Interviewer: The target is the uncharacterized Escherichia coli protein YtiA: MKEFLFLFHSTVGVIQTRKALQAAGMTFRVSDIPRDLRGGCGLCIWLTCPPGEEIQWVIPGLTESIYCQQDGVWRCIAHYGVSPR

The starting nanobody, numbered sequentially like the target, is: QVQLQESGGGLVQAGGSLRLSCAASGFTSSSYDAGWYRQAPGKEREFVAWIFPNGVIVYADSVKGRFTISRDNAKNTVYLQMNSLKPEDTAVYYCARMDFDYGSVTYYWGQGTQVTVSS

Predicted complex (target, then binder):
Amino acid sequence: MKEFLFLFHSTVGVIQTRKALQAAGMTFRVSDIPRDLRGGCGLCIWLTCPPGEEIQWVIPGLTESIYCQQDGVWRCIAHYGVSPR
Amino acid sequence: QVQLQESGGGLVQAGGSLRLSCAASGFTSSSYDAGWYRQAPGKEREFVAWIFPNGVIVYADSVKGRFTISRDNAKNTVYLQMNSLKPEDTAVYYCARMDFDYGSVTYYWGQGTQVTVSS
């Protein structure tokens, strides 16, 4: 089990991802974005799951990025653009 | 090789129904997410509905209660049943699929199908 931090392009991403994680009975929490990451403005989701399972919770156009911690440092493990036009 | 093909769009009067289909071909992964987006003229593409590999479903608030996403894995097809259609639902509807292979994510998009709801 490892903890992953999800960032979103908007509050819609937080709402929809929280709904999905809650419906699936996943271990997660919603919080303010950590100050040492993007100035701490907005909401994020902390997901606890086995490594490799976190990417299935991405929603194109809503999920912006996924981070994990290595040696006390945030590492971006995935970054997603806005949906194609 | 890999293709997503939408069908079922068309012209319908307000209050009517349409069923969109998204047939997938050339895919080898059995673990995938899929869903629908739409883009009205002069607007940005917006999220409509998404179904996760485990069967969990989420909807945009504007369509919840009127639209139903489903899938038939035997046919490699994802559906969007659209009921109680409104003129505001007029848009090109795009199917999207996200495959999980070798720890990476690949997004696939259809060409779109026009839905026009007349008042």

Designer: Every structure and effect here is predicted, and nothing comes from binding measurements.

Interviewer: True or false: the Y59N nanobody binds less tightly than the starting template.

Designer: False; predicted binding is roughly equal. Binder position 59, in CDR2, hydrogen-bonds to target Q16 through its backbone, which asparagine does just as tyrosine does. The template, our best design so far, stays.

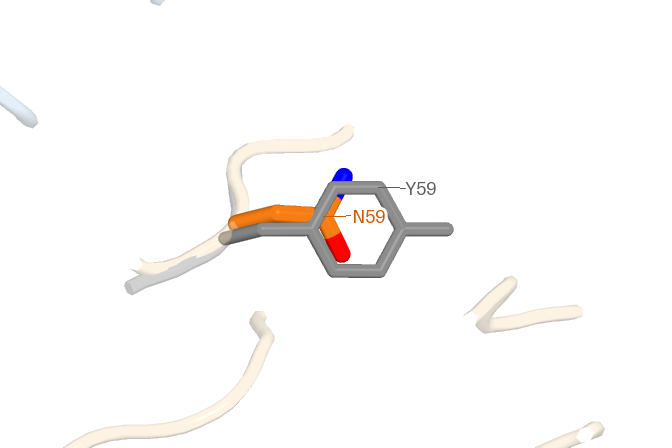
Y59N, with the old side chain gray and the new one orange; target residues, blue in close-ups, are too distant to appear here. The close-ups each come from a single predicted structure, whose polar contacts are dashed; the text counts only contacts that most of the models share.

Interviewer: True or false: M98A+Y107L strengthens binding.

Designer: Probably false; modelled binding seems weaker, so the template stays. In CDR3, M98 rests against target V58 and P60, whereas alanine only grazes P60. Leucine at 107 keeps target P60 but loses the tyrosine's contact with target Y80. Reduced hydrophobic coverage may be the cost.

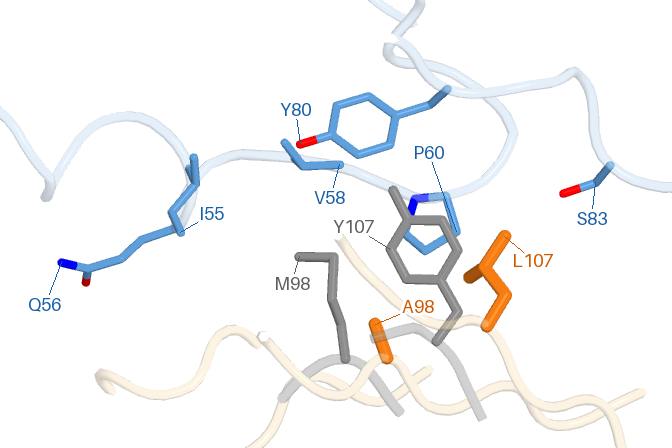
M98A+Y107L with target I55, Q56, V58, P60, Y80 and S83.

Interviewer: F52V+Y107I: keep or toss?

Designer: Toss; predicted binding is far worse, with no reliable placement of the nanobody. In the template, CDR2's F52 lies against target A20, W57 and I59, and Y107 against target P60 and Y80. Valine may be too small to replace the phenylalanine ring, though either mutation could be responsible.

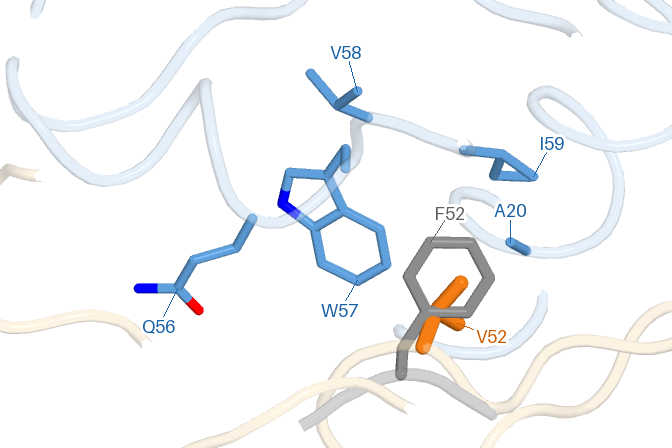
F52V with target A20, Q56, W57, V58 and I59.

Interviewer: Any binding benefit from F100L?

Designer: Yes, a predicted benefit, and it enters the template. This CDR3 residue meets target I55 and Q56 before and after, while binder Y107 loses target Y80. Leucine may fit that helix surface more comfortably than a ring, but the contacts don't explain the gain.

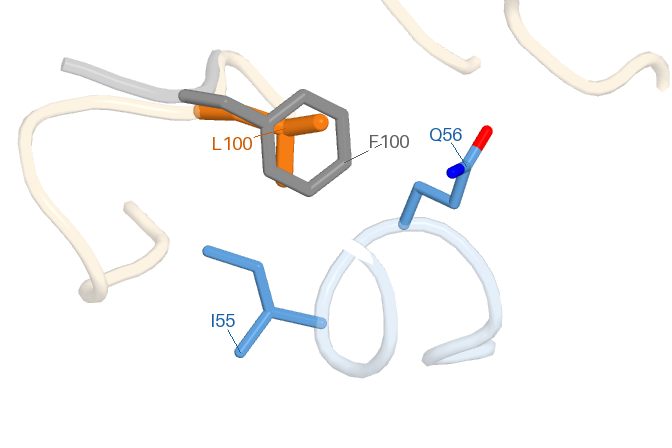
F100L with target I55 and Q56.

Interviewer: Could you say whether G103M is favourable for binding?

Designer: Neutral in the prediction, so it isn't kept. The CDR3 glycine only brushes target I55, and methionine finds no stable partner. Its added hydrophobic surface apparently goes unused.

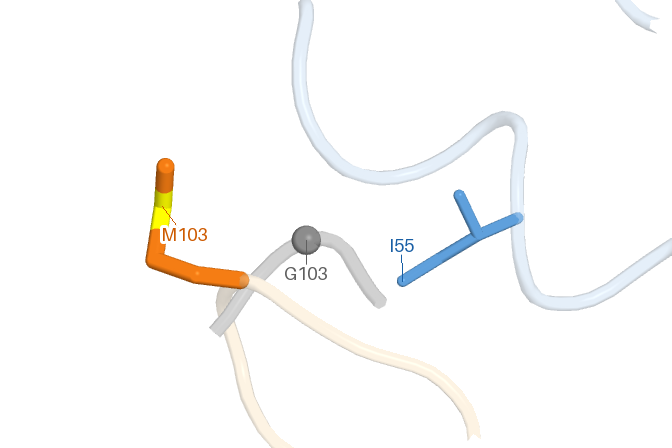
G103M with target I55.

Interviewer: Is binding worse or better with M98A alone?

Designer: Neither; computed binding is about the same, and M98 stays. Alanine gives up target V58 and most of the contact with target P60, while binder V105 picks up target V58, perhaps compensating. This casts suspicion on Y107L in the earlier pair, although the template differed.

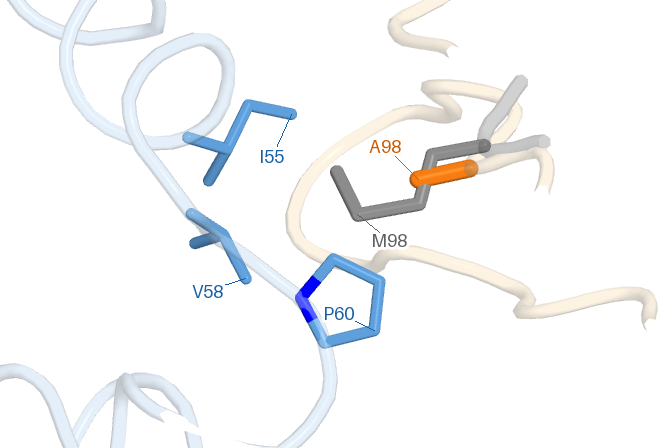
M98A with target I55, V58 and P60.

Interviewer: True or false: the V56W variant binds less tightly than the template.

Designer: True, it is predicted to bind far less tightly, and no dependable complex emerges. V56, in CDR2, sits against target A20, A23 and A24. These alanines let a compact side chain approach the helix closely, and tryptophan is probably too bulky for that arrangement.

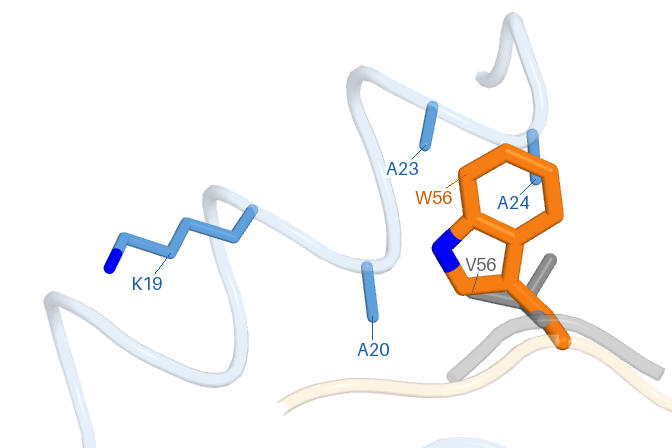
V56W with target K19, A20, A23 and A24.

Interviewer: True or false: V58S+S104F strengthens binding.

Designer: False; modelled binding gets far weaker, and the docking becomes uncertain. Binder V58, in CDR2, covers target Q16, K19 and A20, while S104, in CDR3, hardly reaches target I55. A small polar serine plausibly sacrifices useful packing, but the phenylalanine could also contribute.

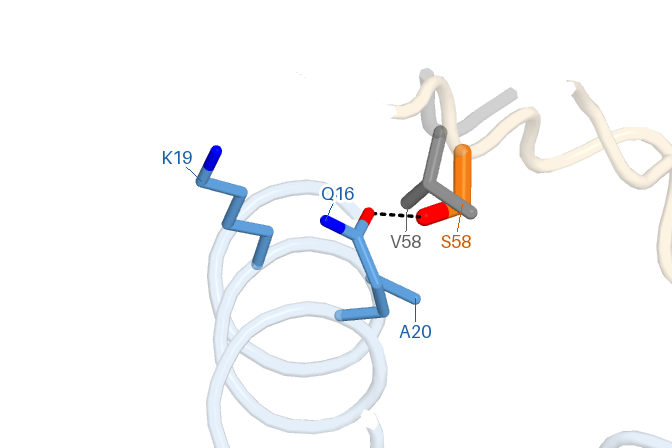
V58S with target Q16, K19 and A20.

Interviewer: Y59D: keep or toss?

Designer: Either; predicted binding is essentially unaffected, so Y59 stays. The backbone still bonds to target Q16 and now also to target K19, but the aspartate forms no salt bridge. Binder K64 also comes near that lysine, a like charge.

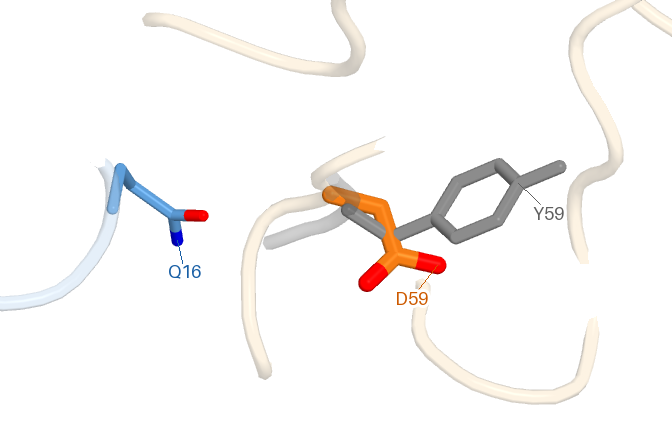
Y59D with target Q16.

Interviewer: Any binding benefit from V58I+Y107P?

Designer: Yes, a computed benefit, and both join the template. Isoleucine keeps target Q16 and A20 but loses K19. Proline keeps target P60 but loses P84, and binder Y37 now also leans on P60. Snugger packing around that target proline may help, though this step doesn't separate the mutations.

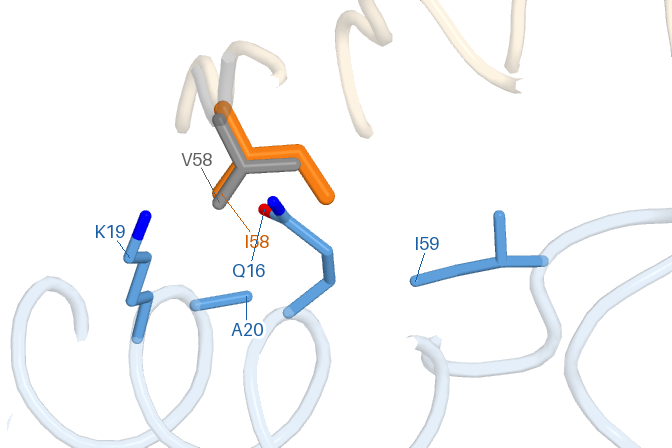
V58I with target Q16, K19, A20 and I59.

Interviewer: Would you call I58V+D101Y favourable?

Designer: Neutral as modelled, so the template stands. Valine regains target K19. In CDR3, D101 only skims target I55, whereas Y101 makes a backbone hydrogen bond to target Y80. Unless the effects cancel, isoleucine at 58 matters little, which hints that Y107P drove the previous gain.

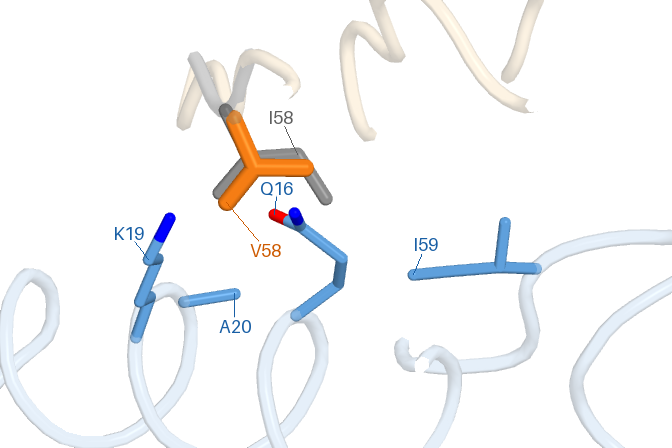
I58V with target Q16, K19, A20 and I59.

Interviewer: Is binding worse or better with V56I+I58V+V105A?

Designer: Better, by prediction, and this becomes the template. I56 adds target A23 to A20 and A24, binder V58 recovers target K19, and A105, in CDR3, retains target I55 and Y80. Isoleucine's extra carbon may suit the alanine patch, but no single mutation can take the credit.

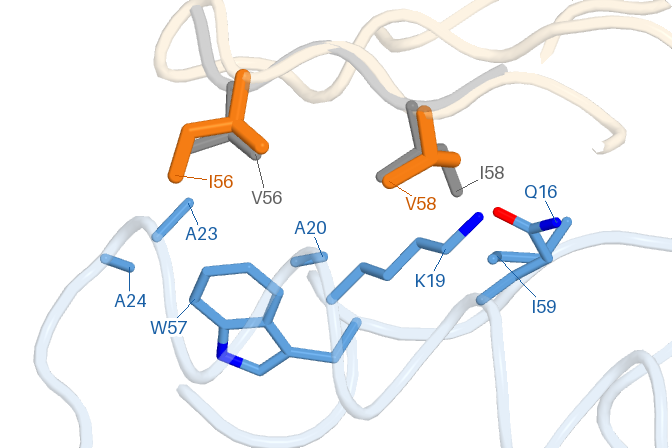
V56I+I58V with target Q16, K19, A20, A23, A24, W57 and I59.

Interviewer: True or false: the Y59T variant binds less tightly than the template.

Designer: False; expected binding is roughly equal, and Y59 remains. The hydrogen bonds to target Q16 and K19 persist. They come from the backbone, which probably explains why the side chain matters so little.

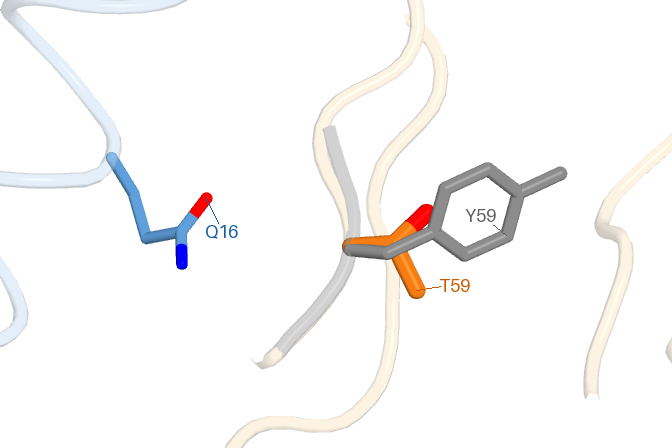
Y59T with target Q16.

Interviewer: True or false: P53L+I56W+A105I strengthens binding.

Designer: False; predicted binding weakens, and the nanobody shifts. L53, in CDR2, presses on target Q56, which proline only grazed. W56 leaves target A23 and A24, lying on K19 and A20 and hydrogen-bonding to Q16. I105 swaps packing on target I55 and Y80 for A78 and a backbone bond to Y80. Binder R45 loses target P84, and binder F47 loses target Q16. Tryptophan's bulk is again a suspect.

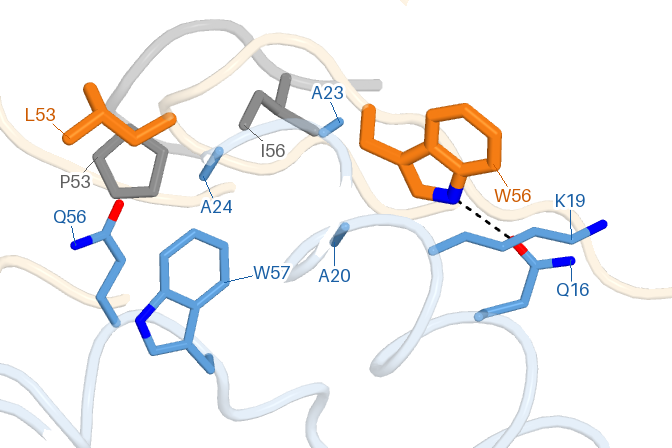
P53L+I56W with target Q16, K19, A20, A23, A24, Q56 and W57.

Interviewer: M98L+S104W: keep or toss?

Designer: Toss; modelled binding worsens. Leucine retains target V58 and P60, and tryptophan, like serine, scarcely meets target I55. In the framework, binder R45 loses its packing and hydrogen bond with target P84 and nears the like-charged target R85. That may hurt, but the mutated residues' own contacts don't explain it.

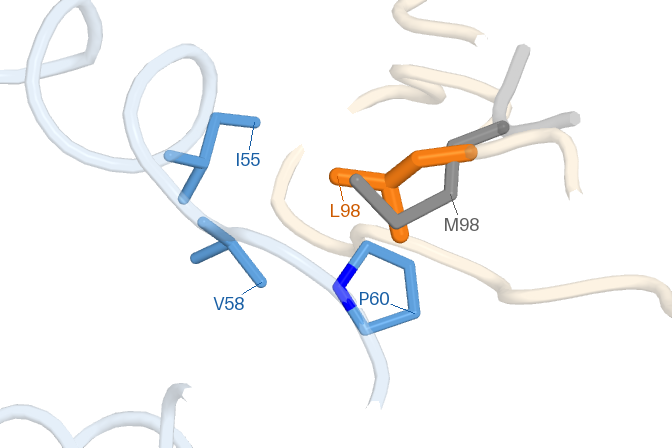
M98L with target I55, V58 and P60.

Interviewer: Any binding benefit from S104W+P107M?

Designer: None; it's a large predicted liability. Methionine still touches target P60, and W104 remains peripheral. Binder V58 loses target Q16 and K19, and binder R45 loses its bond to target P84. Proline's rigidity may help position CDR3, though S104W appears in both of these setbacks.

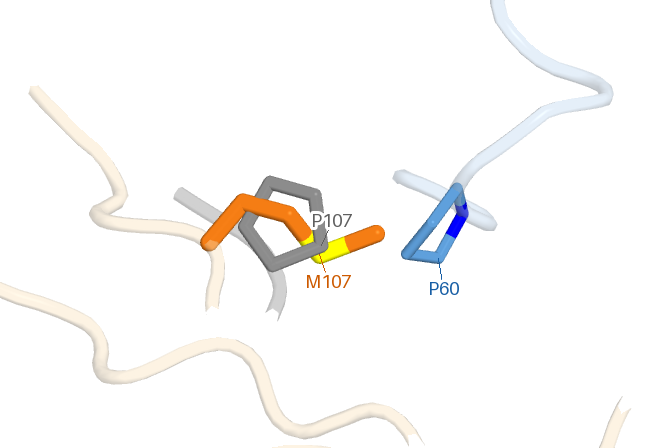
P107M with target P60.

Interviewer: Could you say whether P53N is favourable?

Designer: Yes, favourable in the prediction, and it joins the template. Proline only brushes target Q56, and asparagine has no lasting target contact. Binder I56 gains target W57, while binder L100 loses target Q56. The benefit may be indirect, with CDR2 settling differently once freed of proline's constraint.

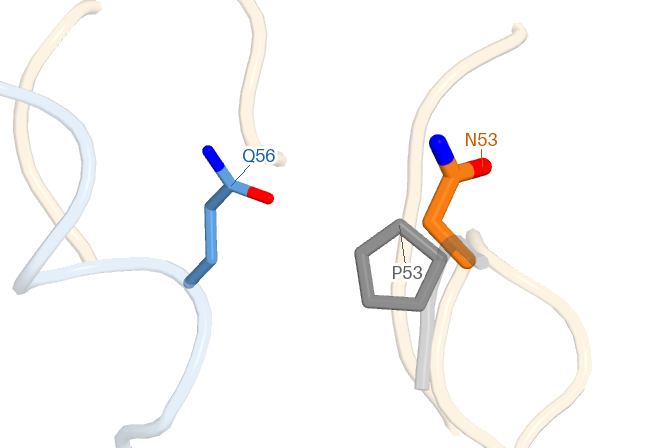
P53N with target Q56.

Interviewer: Is binding worse or better with D33N+V58I+P107L?

Designer: Worse, as computed, so the template holds. In CDR1, N33 turns a marginal contact into a hydrogen bond to the backbone of target Q56. I58 trades target K19 and A20 for I59, and L107 reaches target R85 as well as P60. However, binder R45 loses packing against target S83 and P84, and binder F47 loses target Q16. Those losses may outweigh the additions.

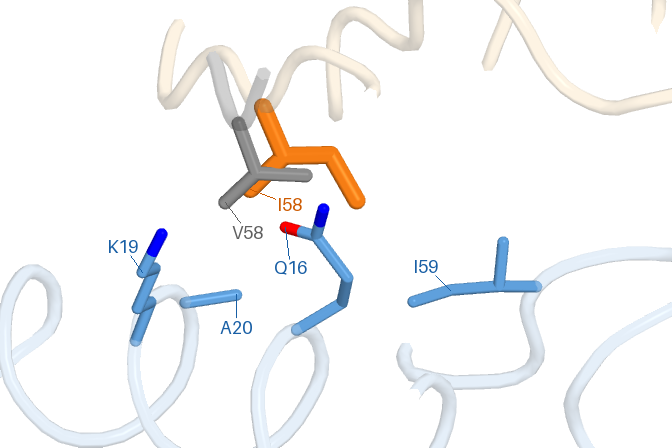
V58I with target Q16, K19, A20 and I59.

Interviewer: True or false: the Y59L+A105K variant binds less tightly than the template.

Designer: False; predicted binding is about equal, and neither is kept. L59 preserves the backbone bonds to target Q16 and K19. Lysine keeps target Y80 and adds I55, plausibly through its hydrocarbon stem, while binder R45 loses packing against target S83 and P84.

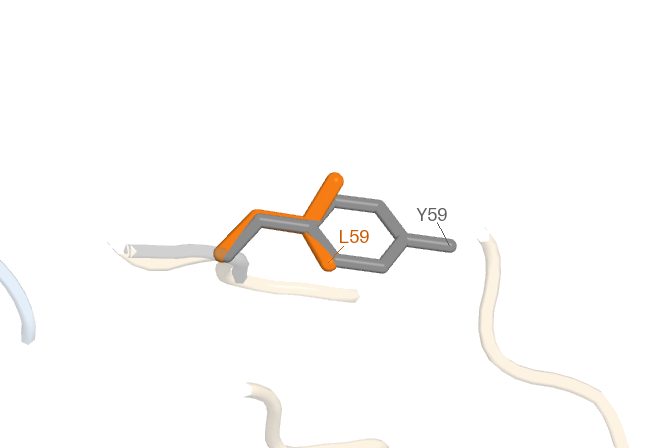
Y59L, with no target residue near enough to be drawn.

Interviewer: Which design is best overall?

Designer: The one carrying P53N+V56I+F100L+V105A+Y107P. It is predicted to bind far better than the start, with a confidently modelled interface: QVQLQESGGGLVQAGGSLRLSCAASGFTSSSYDAGWYRQAPGKEREFVAWIFNNGIIVYADSVKGRFTISRDNAKNTVYLQMNSLKPEDTAVYYCARMDLDYGSATPYWGQGTQVTVSS

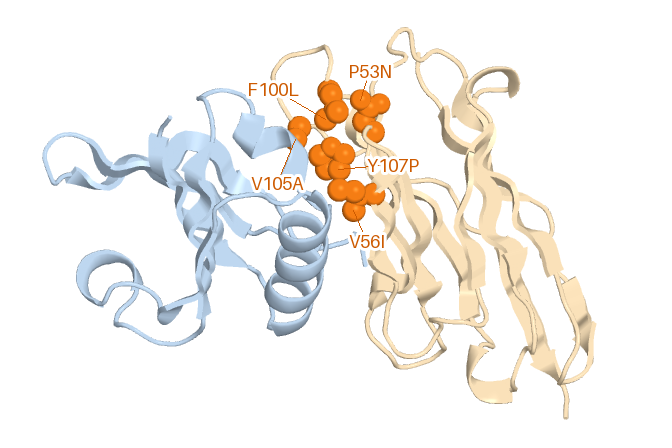
The final complex, with the target pale blue, the binder pale orange and the side chains that differ from the start as orange spheres.

Interviewer: What does this target want from a binder?

Designer: The predictions favour close hydrophobic packing on two neighbouring surfaces. Along the target helix from Q16 to A24, they favour compact branched side chains, I56 and V58, with binder D61 forming a salt bridge to target K19. Around target W57 to L62, the best design keeps the aromatics Y37, F47, W50 and F52, while M98, P107 and W109 close around target P60. Binder R45 holds target S83 and P84.

They also favour leucine over phenylalanine at binder position 100, and asparagine over proline at 53. Position 59 works through its backbone and accepts varied side chains, and 105 accommodates alanine or lysine.

They disfavour tryptophan at 56, and combinations that shrink F52, put serine at 58, add a large aromatic at 104 or replace P107, although blame within those combinations is uncertain. Extra contacts alone don't ensure better predicted binding, especially when existing packing is lost.